Q: The target is a CENP-V/GFA domain-containing protein: MTTKHWYNGSCHCGTVRFRVHLDTHFGTSKCNCTFCWKQRNWNVCGLKPEDFELLAGADLMSTYARKTETFELSHRFCAKCGTHTHGDGYLEEMGGAMVSVRVAALDDLNIEDLVSAPIYYCDGRRDNWWNPPEEIRHL

The starting nanobody, numbered sequentially, is: QWQLVESGGGLVQAGGSLRLSCTASGFLSPHVFVGWYRQTAGNEREWVAFINFNGDTNYADSVKGRFTISRDNAKNTVYLQMNSLKPEDTAVYYCAAVNTFGLKVSWGQGTPVTVSS

Modelled complex:
């Protein structure tokens, strides 16, 4: 039985603030692709919109959108300090909206919960999105 | 090599039940969404149900209350329990996995379901 809790999150300067309802036991995700490497992207994925609430800073967020023919994913970051906080996407034929949050943007996550949870990796650098890379120590 | 393999399709009378399985050859990770689609002759594929790693589910209106999607993370398998089947449910059912990091979709081969009246 999994239990969700509300966590507070923010960018470094405090302008963008949110809260998120998640269970750290399902784990977090990383990837070695060029985007994730440059962004240091470490996420809690698979969240529903009702599990995410933006509390402040909507007018001071910037967006980097990535899209394919099938769906679009918007990466949100603070326009003042550059901290990426969360991402959102929409793909109705897969059941609707999805949200992810940056682990590093969470302010009150219990560290023991975080370190005990599994990290899932994908090898996007080799276009091998469905399997982990051989090397993960630098991610 | 990554693969999605569906099984469990077949012929069933109206009112009956079937359980479809979709097994991945790799991890069904939290950044991967898994869903079922179906396709009838002459029509586009339509989504049926999805499930995320955390167990949150969503269903198309046409199957809500009759179909249940579930997952077994230890087996990298997603199931679609189809109850109270109707002739309208006749279709080829496809498993699909969406990787939100790579923005990639992977499809299974499809498993035919026929519901006779």
């Amino acid at each position: 039985m999994t239990t969700k809790h509300w966590y507070n999150g923010s960018c470094h300067c405090g302008t963008v603030r949110f809260r998120v309802h998640l269970d750290t036991h399902f784990g977090t995700s990383k990837c070695n692709c060029t985007f994730c490497w440059k962004q240091r992207n470490w996420n809690v994925c698979g969240l529903k919109p009702e599990d995410f609430e933006l509390l402040a800073g909507a007018d001071l967020m910037s967006t980097y959108a990535r899209k394919t023919e099938t769906f679009e994913l918007s990466h949100r970051f603070c326009a003042k300090c550059g901290t990426h906080t969360h991402g959102d996407g929409y793909l109705e034929e897969m059941g609707g909206a999805m949200v992810s949050v940056r682990v590093a943007a969470l302010d009150d996550l219990n560290i023991e919960d975080l370190v005990s949870a599994p990290i899932y990796y994908c090898d996007g650098r080799r276009d091998n999105w469905w399997n982990p890379p051989e090397e993960i120590r630098h991610l | 090599q990554w693969q999605l393999v569906e099984s469990g399709g077949g012929l069933v009378q109206a009112g009956g039940s079937l359980r479809l399985s979709c097994t991945a050859s790799g991890f069904l990770s939290p950044h991967v969404f898994v869903g079922w689609y179906r396709q009838t002759a002459g029509n586009e594929r339509e989504w049926v149900a999805f499930i995320n790693f955390n167990g949150d589910t969503n269903y198309a209106d046409s199957v809500k209350g009759r179909f249940t999607i579930s997952r077994d993370n230890a087996k990298n398998t997603v199931y679609l329990q189809m109850n109270s089947l109707k002739p309208e449910d006749t279709a080829v059912y496809y498993c699909a996995a969406v990787n939100t990091f790579g923005l990639k979709v992977s499809w299974g081969q499809g498993t035919p379901v026929t519901v006779s009246s």

A: Every structure and outcome here is a computational prediction, with no experimental confirmation.

Q: The first candidate is N99→V/F101→W, in the binder's CDR3. N99 hydrogen-bonds to the backbone of target W129, and F101 sits among target S29, K30, C31, C36, C45, C122 and W129. What happens?

A: It scores far below the start, which remains the baseline. Valine loses the hydrogen bond, and tryptophan moves toward target L73 and H75, keeping only C45. It may be too bulky for the cysteine-rich pocket, though either mutation could be responsible.

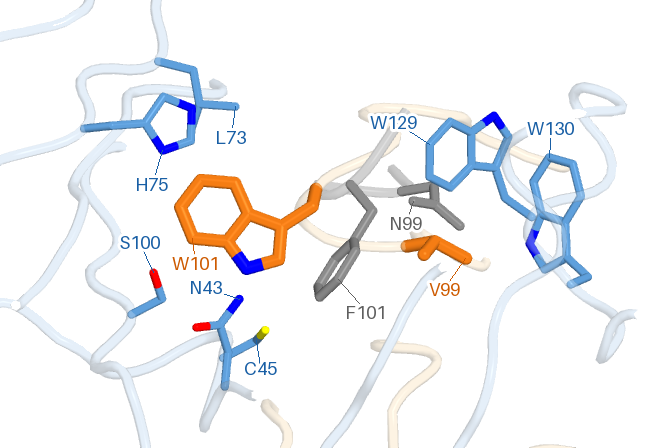
N99→V/F101→W near target C45, L73, H75 and W129, with old side chains gray, new ones orange and target residues blue. Only one of the repeated predictions is pictured each time, with dashes for its possible hydrogen bonds; the text counts only contacts that most of the models share.

Q: What about F33→I/N54→D? In CDR1, F33 touches target G46 and M98; in CDR2, N54 touches target F26.

A: It scores about level, so the baseline stays. I33 meets target M94 instead, and D54 adds a salt bridge to target K4. Gains and losses may cancel.

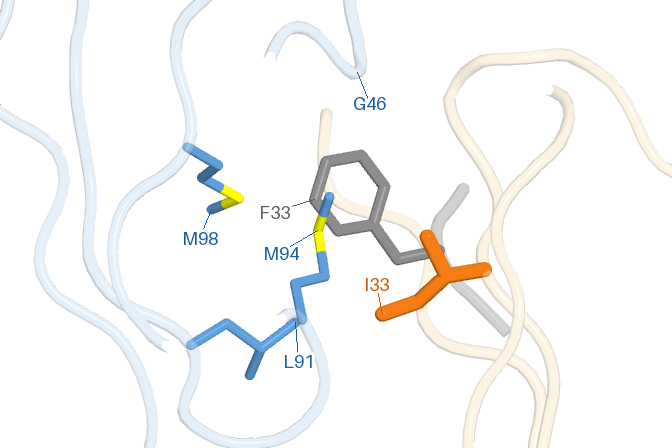
F33→I beside target G46, L91, M94 and M98.

Q: And N52→S/G102→N? N52 in CDR2 hydrogen-bonds to the backbone of target G46, while G102 in CDR3 grazes target W129.

A: Predicted affinity rises, and both mutations join the baseline. Serine gives up the bond, but N102 rests against target W129, and binder V98 reaches target L91. Fuller CDR3 packing may explain the gain, although neither mutation is tested alone.

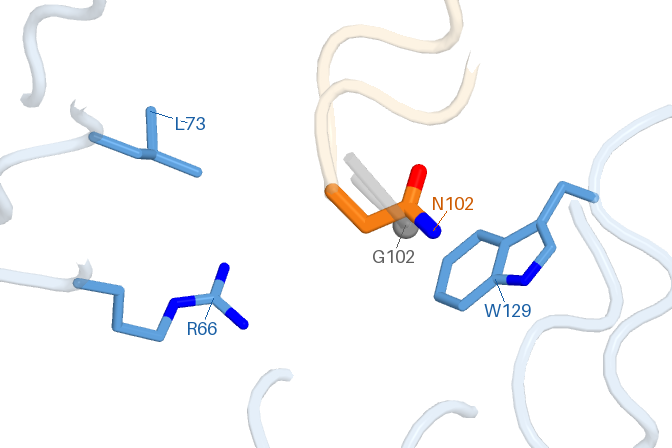
G102→N with target R66, L73 and W129.

Q: How does S29→G/V34→M fare in CDR1? Binder S29 lies against target Y120, and V34 has no stable target contact.

A: It comes out ahead in the prediction and becomes the baseline. G29 only brushes target Y120, binder F53 regains contact with that ring, and M34 makes no lasting contact. These small changes don't clearly explain the gain.

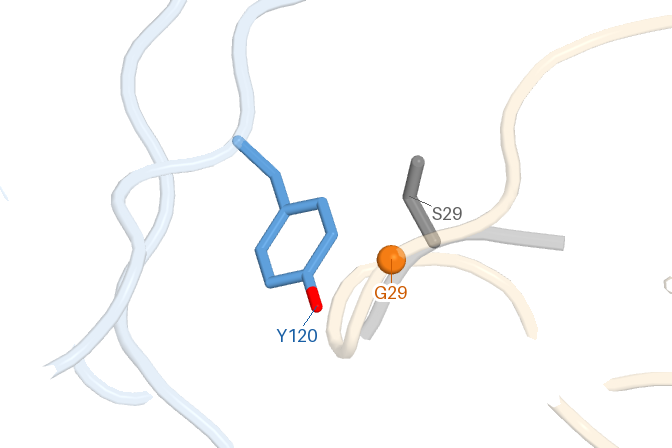
S29→G next to target Y120.

Q: Take N58→H/F101→L. N58 in CDR2 hydrogen-bonds to the backbone of target E93, and F101 fills the cysteine-rich pocket.

A: Predicted affinity falls sharply. H58 bonds to the backbone of target M94 and G95 instead, while L101 touches only target S29. An underfilled pocket is a plausible cause, but the histidine may contribute.

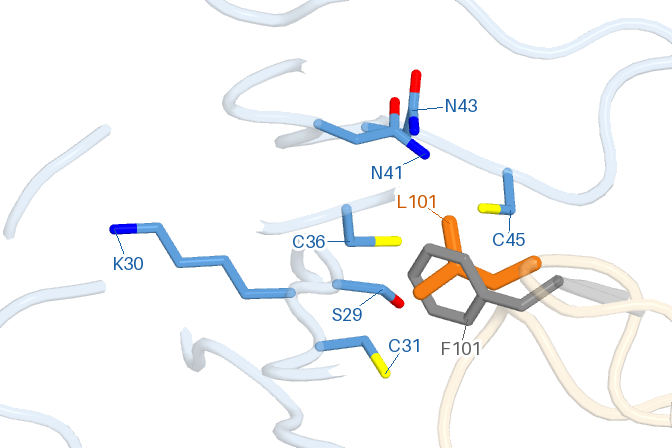
F101→L among target S29, K30, C31, C36 and C45.

Q: What does G29→L/F50→H do? G29 skims target Y120, and F50 in CDR2 leans on target E93 and M94.

A: It scores far below the baseline. L29 hardly reaches the target. H50 bonds to the backbone of target M94 but leaves E93, and binder F33 loses target L91. Poorer packing along this target loop could matter, as could losing glycine's flexibility.

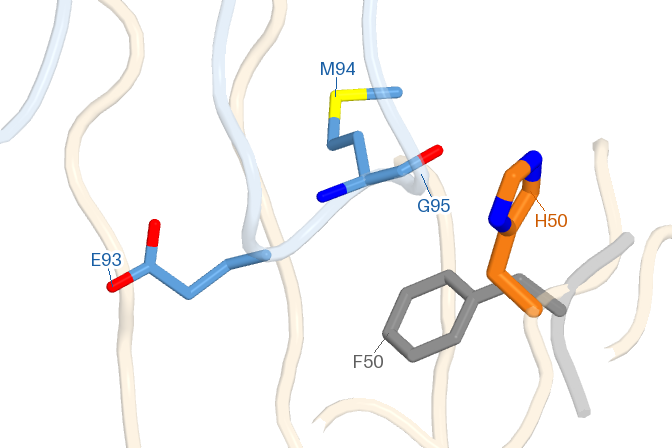
F50→H beside target E93, M94 and G95.

Q: And G29→L/N58→P, replacing the same glycine and the asparagine that holds the backbone of target E93?

A: This comes out far behind in the prediction. The binder shifts, P58 meets target K48, and binder H31 loses target S29 and C45. Proline cannot donate asparagine's hydrogen bond, which may unsettle the pose. L29, without a stable contact here, is also suspect, since both candidates carrying it drop steeply.

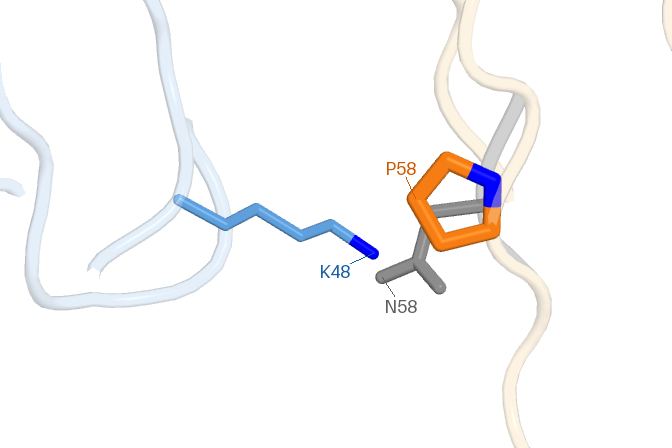
N58→P near target K48, with the old binder overlaid on the new pose.

Q: What about N54→Y alone? The asparagine touches only target F26.

A: It scores above the baseline and is carried forward. Tyrosine keeps target F26, adds C45, G46 and L47, and hydrogen-bonds to the C45 backbone. Its ring probably covers a largely nonpolar patch that asparagine is too short to span.

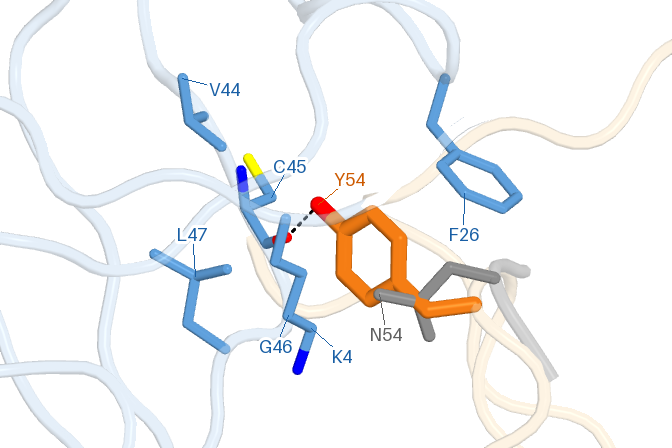
N54→Y with target F26, C45, G46 and L47.

Q: Consider F101→Q/S106→W in CDR3. F101 occupies its pocket, and S106 touches target W130.

A: Predicted affinity falls. Q101 keeps only target C45 from the pocket and gains a backbone hydrogen bond with target R66. W106 still touches target W130, but binder N99 loses its bond to target W129. Polar glutamine probably replaces the ring poorly, though the two effects aren't separated.

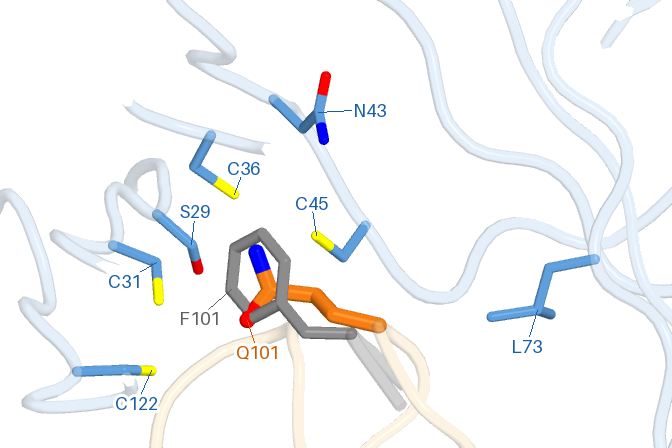
F101→Q among target S29, C31, C36, C45 and C122.

Q: How about F50→N, replacing the ring against target E93 and M94?

A: It comes out behind in the prediction. N50 bonds to the backbone of target M94, but the ring's packing is gone, and binder Y37 trades its bond with the target E93 side chain for backbone bonds. As with histidine, new hydrogen bonds apparently don't repay the lost packing.

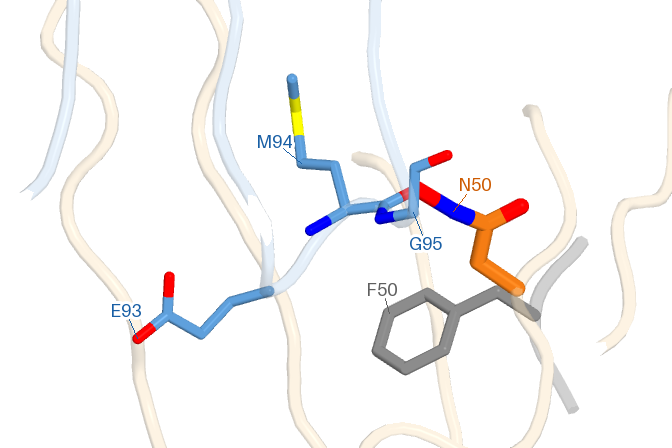
F50→N beside target E93, M94 and G95.

Q: And N99→D? The asparagine touches target W129 and W130 and bonds to the W129 backbone.

A: It scores below the baseline. Aspartate stays against target W129 but loses both the bond and W130. The shapes are similar, so the likely difference is that asparagine's amide can donate a hydrogen bond, whereas a charged carboxylate cannot.

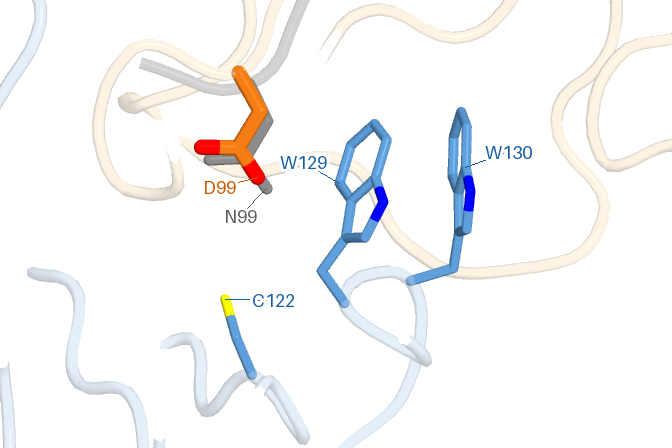
N99→D with target C122, W129 and W130.

Q: What happens with F33→L/N58→D? F33 contacts target G46, L91, M94 and M98, while N58 bonds to the backbone of target E92 and E93.

A: Predicted affinity falls steeply. L33 keeps only target M94, and D58 disengages. A negative charge beside two target glutamates is a likely problem, although this pair doesn't isolate it.

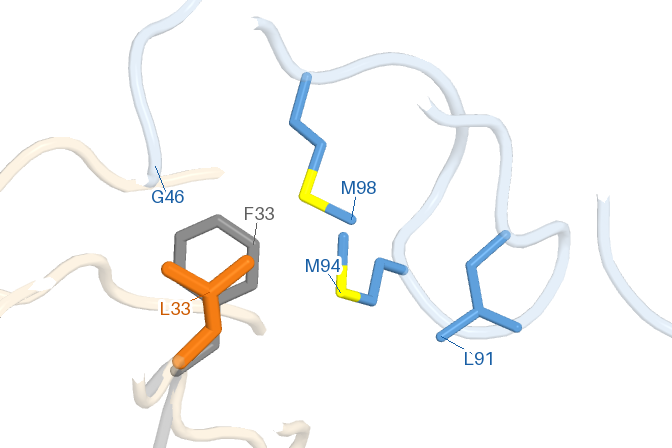
F33→L among target G46, L91, M94 and M98.

Q: What about S52→G/S106→R? S52 grazes target G46 and M94, and S106 rests on target W130.

A: The pair scores below the baseline. G52 only brushes target M94, and R106 retains target W130. Binder Y54, however, loses target C45 and bonds to the backbone of target G27, so the cost may be indirect.

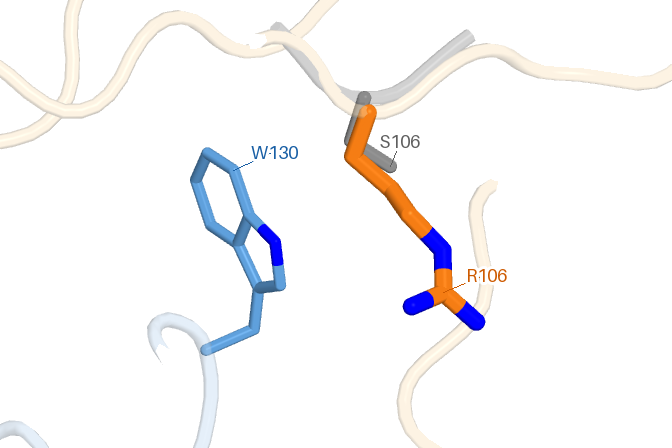
S106→R next to target W130.

Q: And Y54→V/N102→L? Y54 spans target F26, C45, G46 and L47, and N102 touches target W129.

A: It comes out far behind in the prediction. Valine keeps only target F26 and loses the backbone bond, while leucine still meets target W129. Losing tyrosine's reach probably hurts, given its earlier gain alone, but leucine may add to the drop.

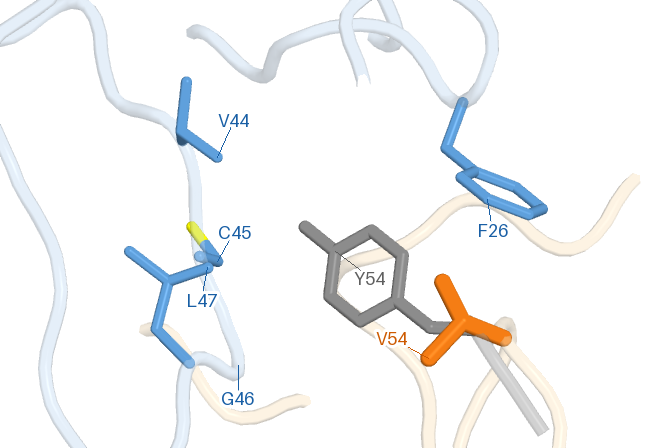
Y54→V with target F26, C45, G46 and L47.

Q: How does F33→L/S52→N fare? F33 sits against target G46, L91, M94 and M98, and S52 makes only glancing contacts.

A: Predicted affinity is about unchanged, and the baseline stays. Leucine's contacts are faint, but N52 recovers the bond to the backbone of target G46, perhaps compensating. Leucine's tolerance here points toward N58→D as the larger problem in the earlier pair.

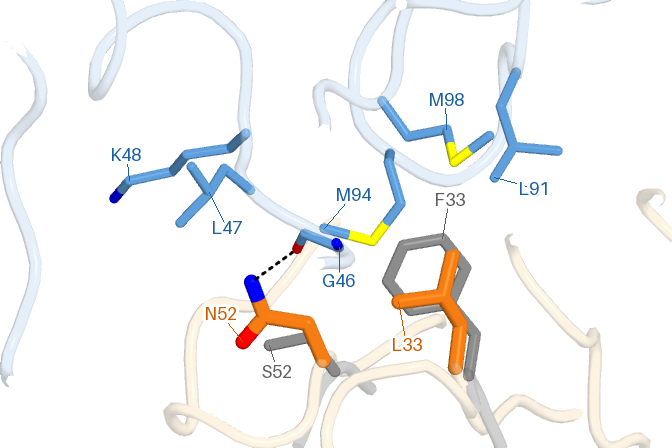
F33→L/S52→N near target G46, L91, M94 and M98.

Q: Which design ranks highest overall?

A: The one carrying S29→G/V34→M/N52→S/N54→Y/G102→N, which scores far above the start and has a confidently predicted interface: QWQLVESGGGLVQAGGSLRLSCTASGFLGPHVFMGWYRQTAGNEREWVAFISFYGDTNYADSVKGRFTISRDNAKNTVYLQMNSLKPEDTAVYYCAAVNTFNLKVSWGQGTPVTVSS

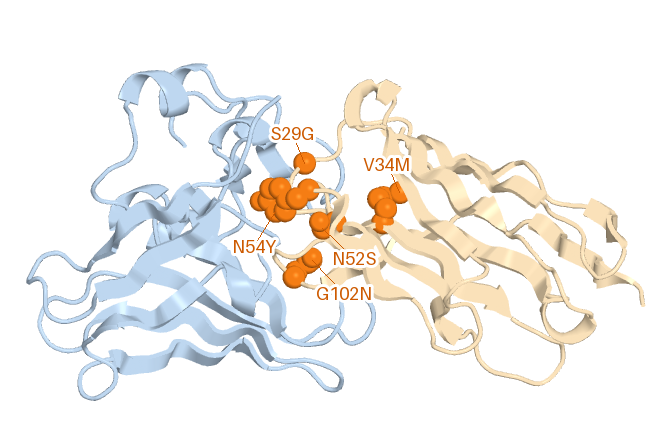
The final complex, with the target pale blue, the binder pale orange and side chains that differ from the start as orange spheres.

Q: What does this target want from a binder?

A: The predictions favor three aromatic binder residues: F101 in the cysteine-rich pocket, Y54 across target F26 and C45 to L47, and F50 against target E93 and M94. They also favor neutral hydrogen-bond donors facing the target's backbone: binder N99 at W129, and binder N58 at E92 and E93. Single mutations support positions 50, 54 and 99. The evidence for 58 and 101 comes from pairs, as does that for keeping G29, M34, S52 and N102. Position 33 seems more tolerant of other hydrophobic side chains.

The predictions argue against acidic residues at binder positions 58 and 99, polar replacements at 50 and valine at 54. Every candidate that puts leucine at 29, or replaces N58 or F101, also scores below its baseline.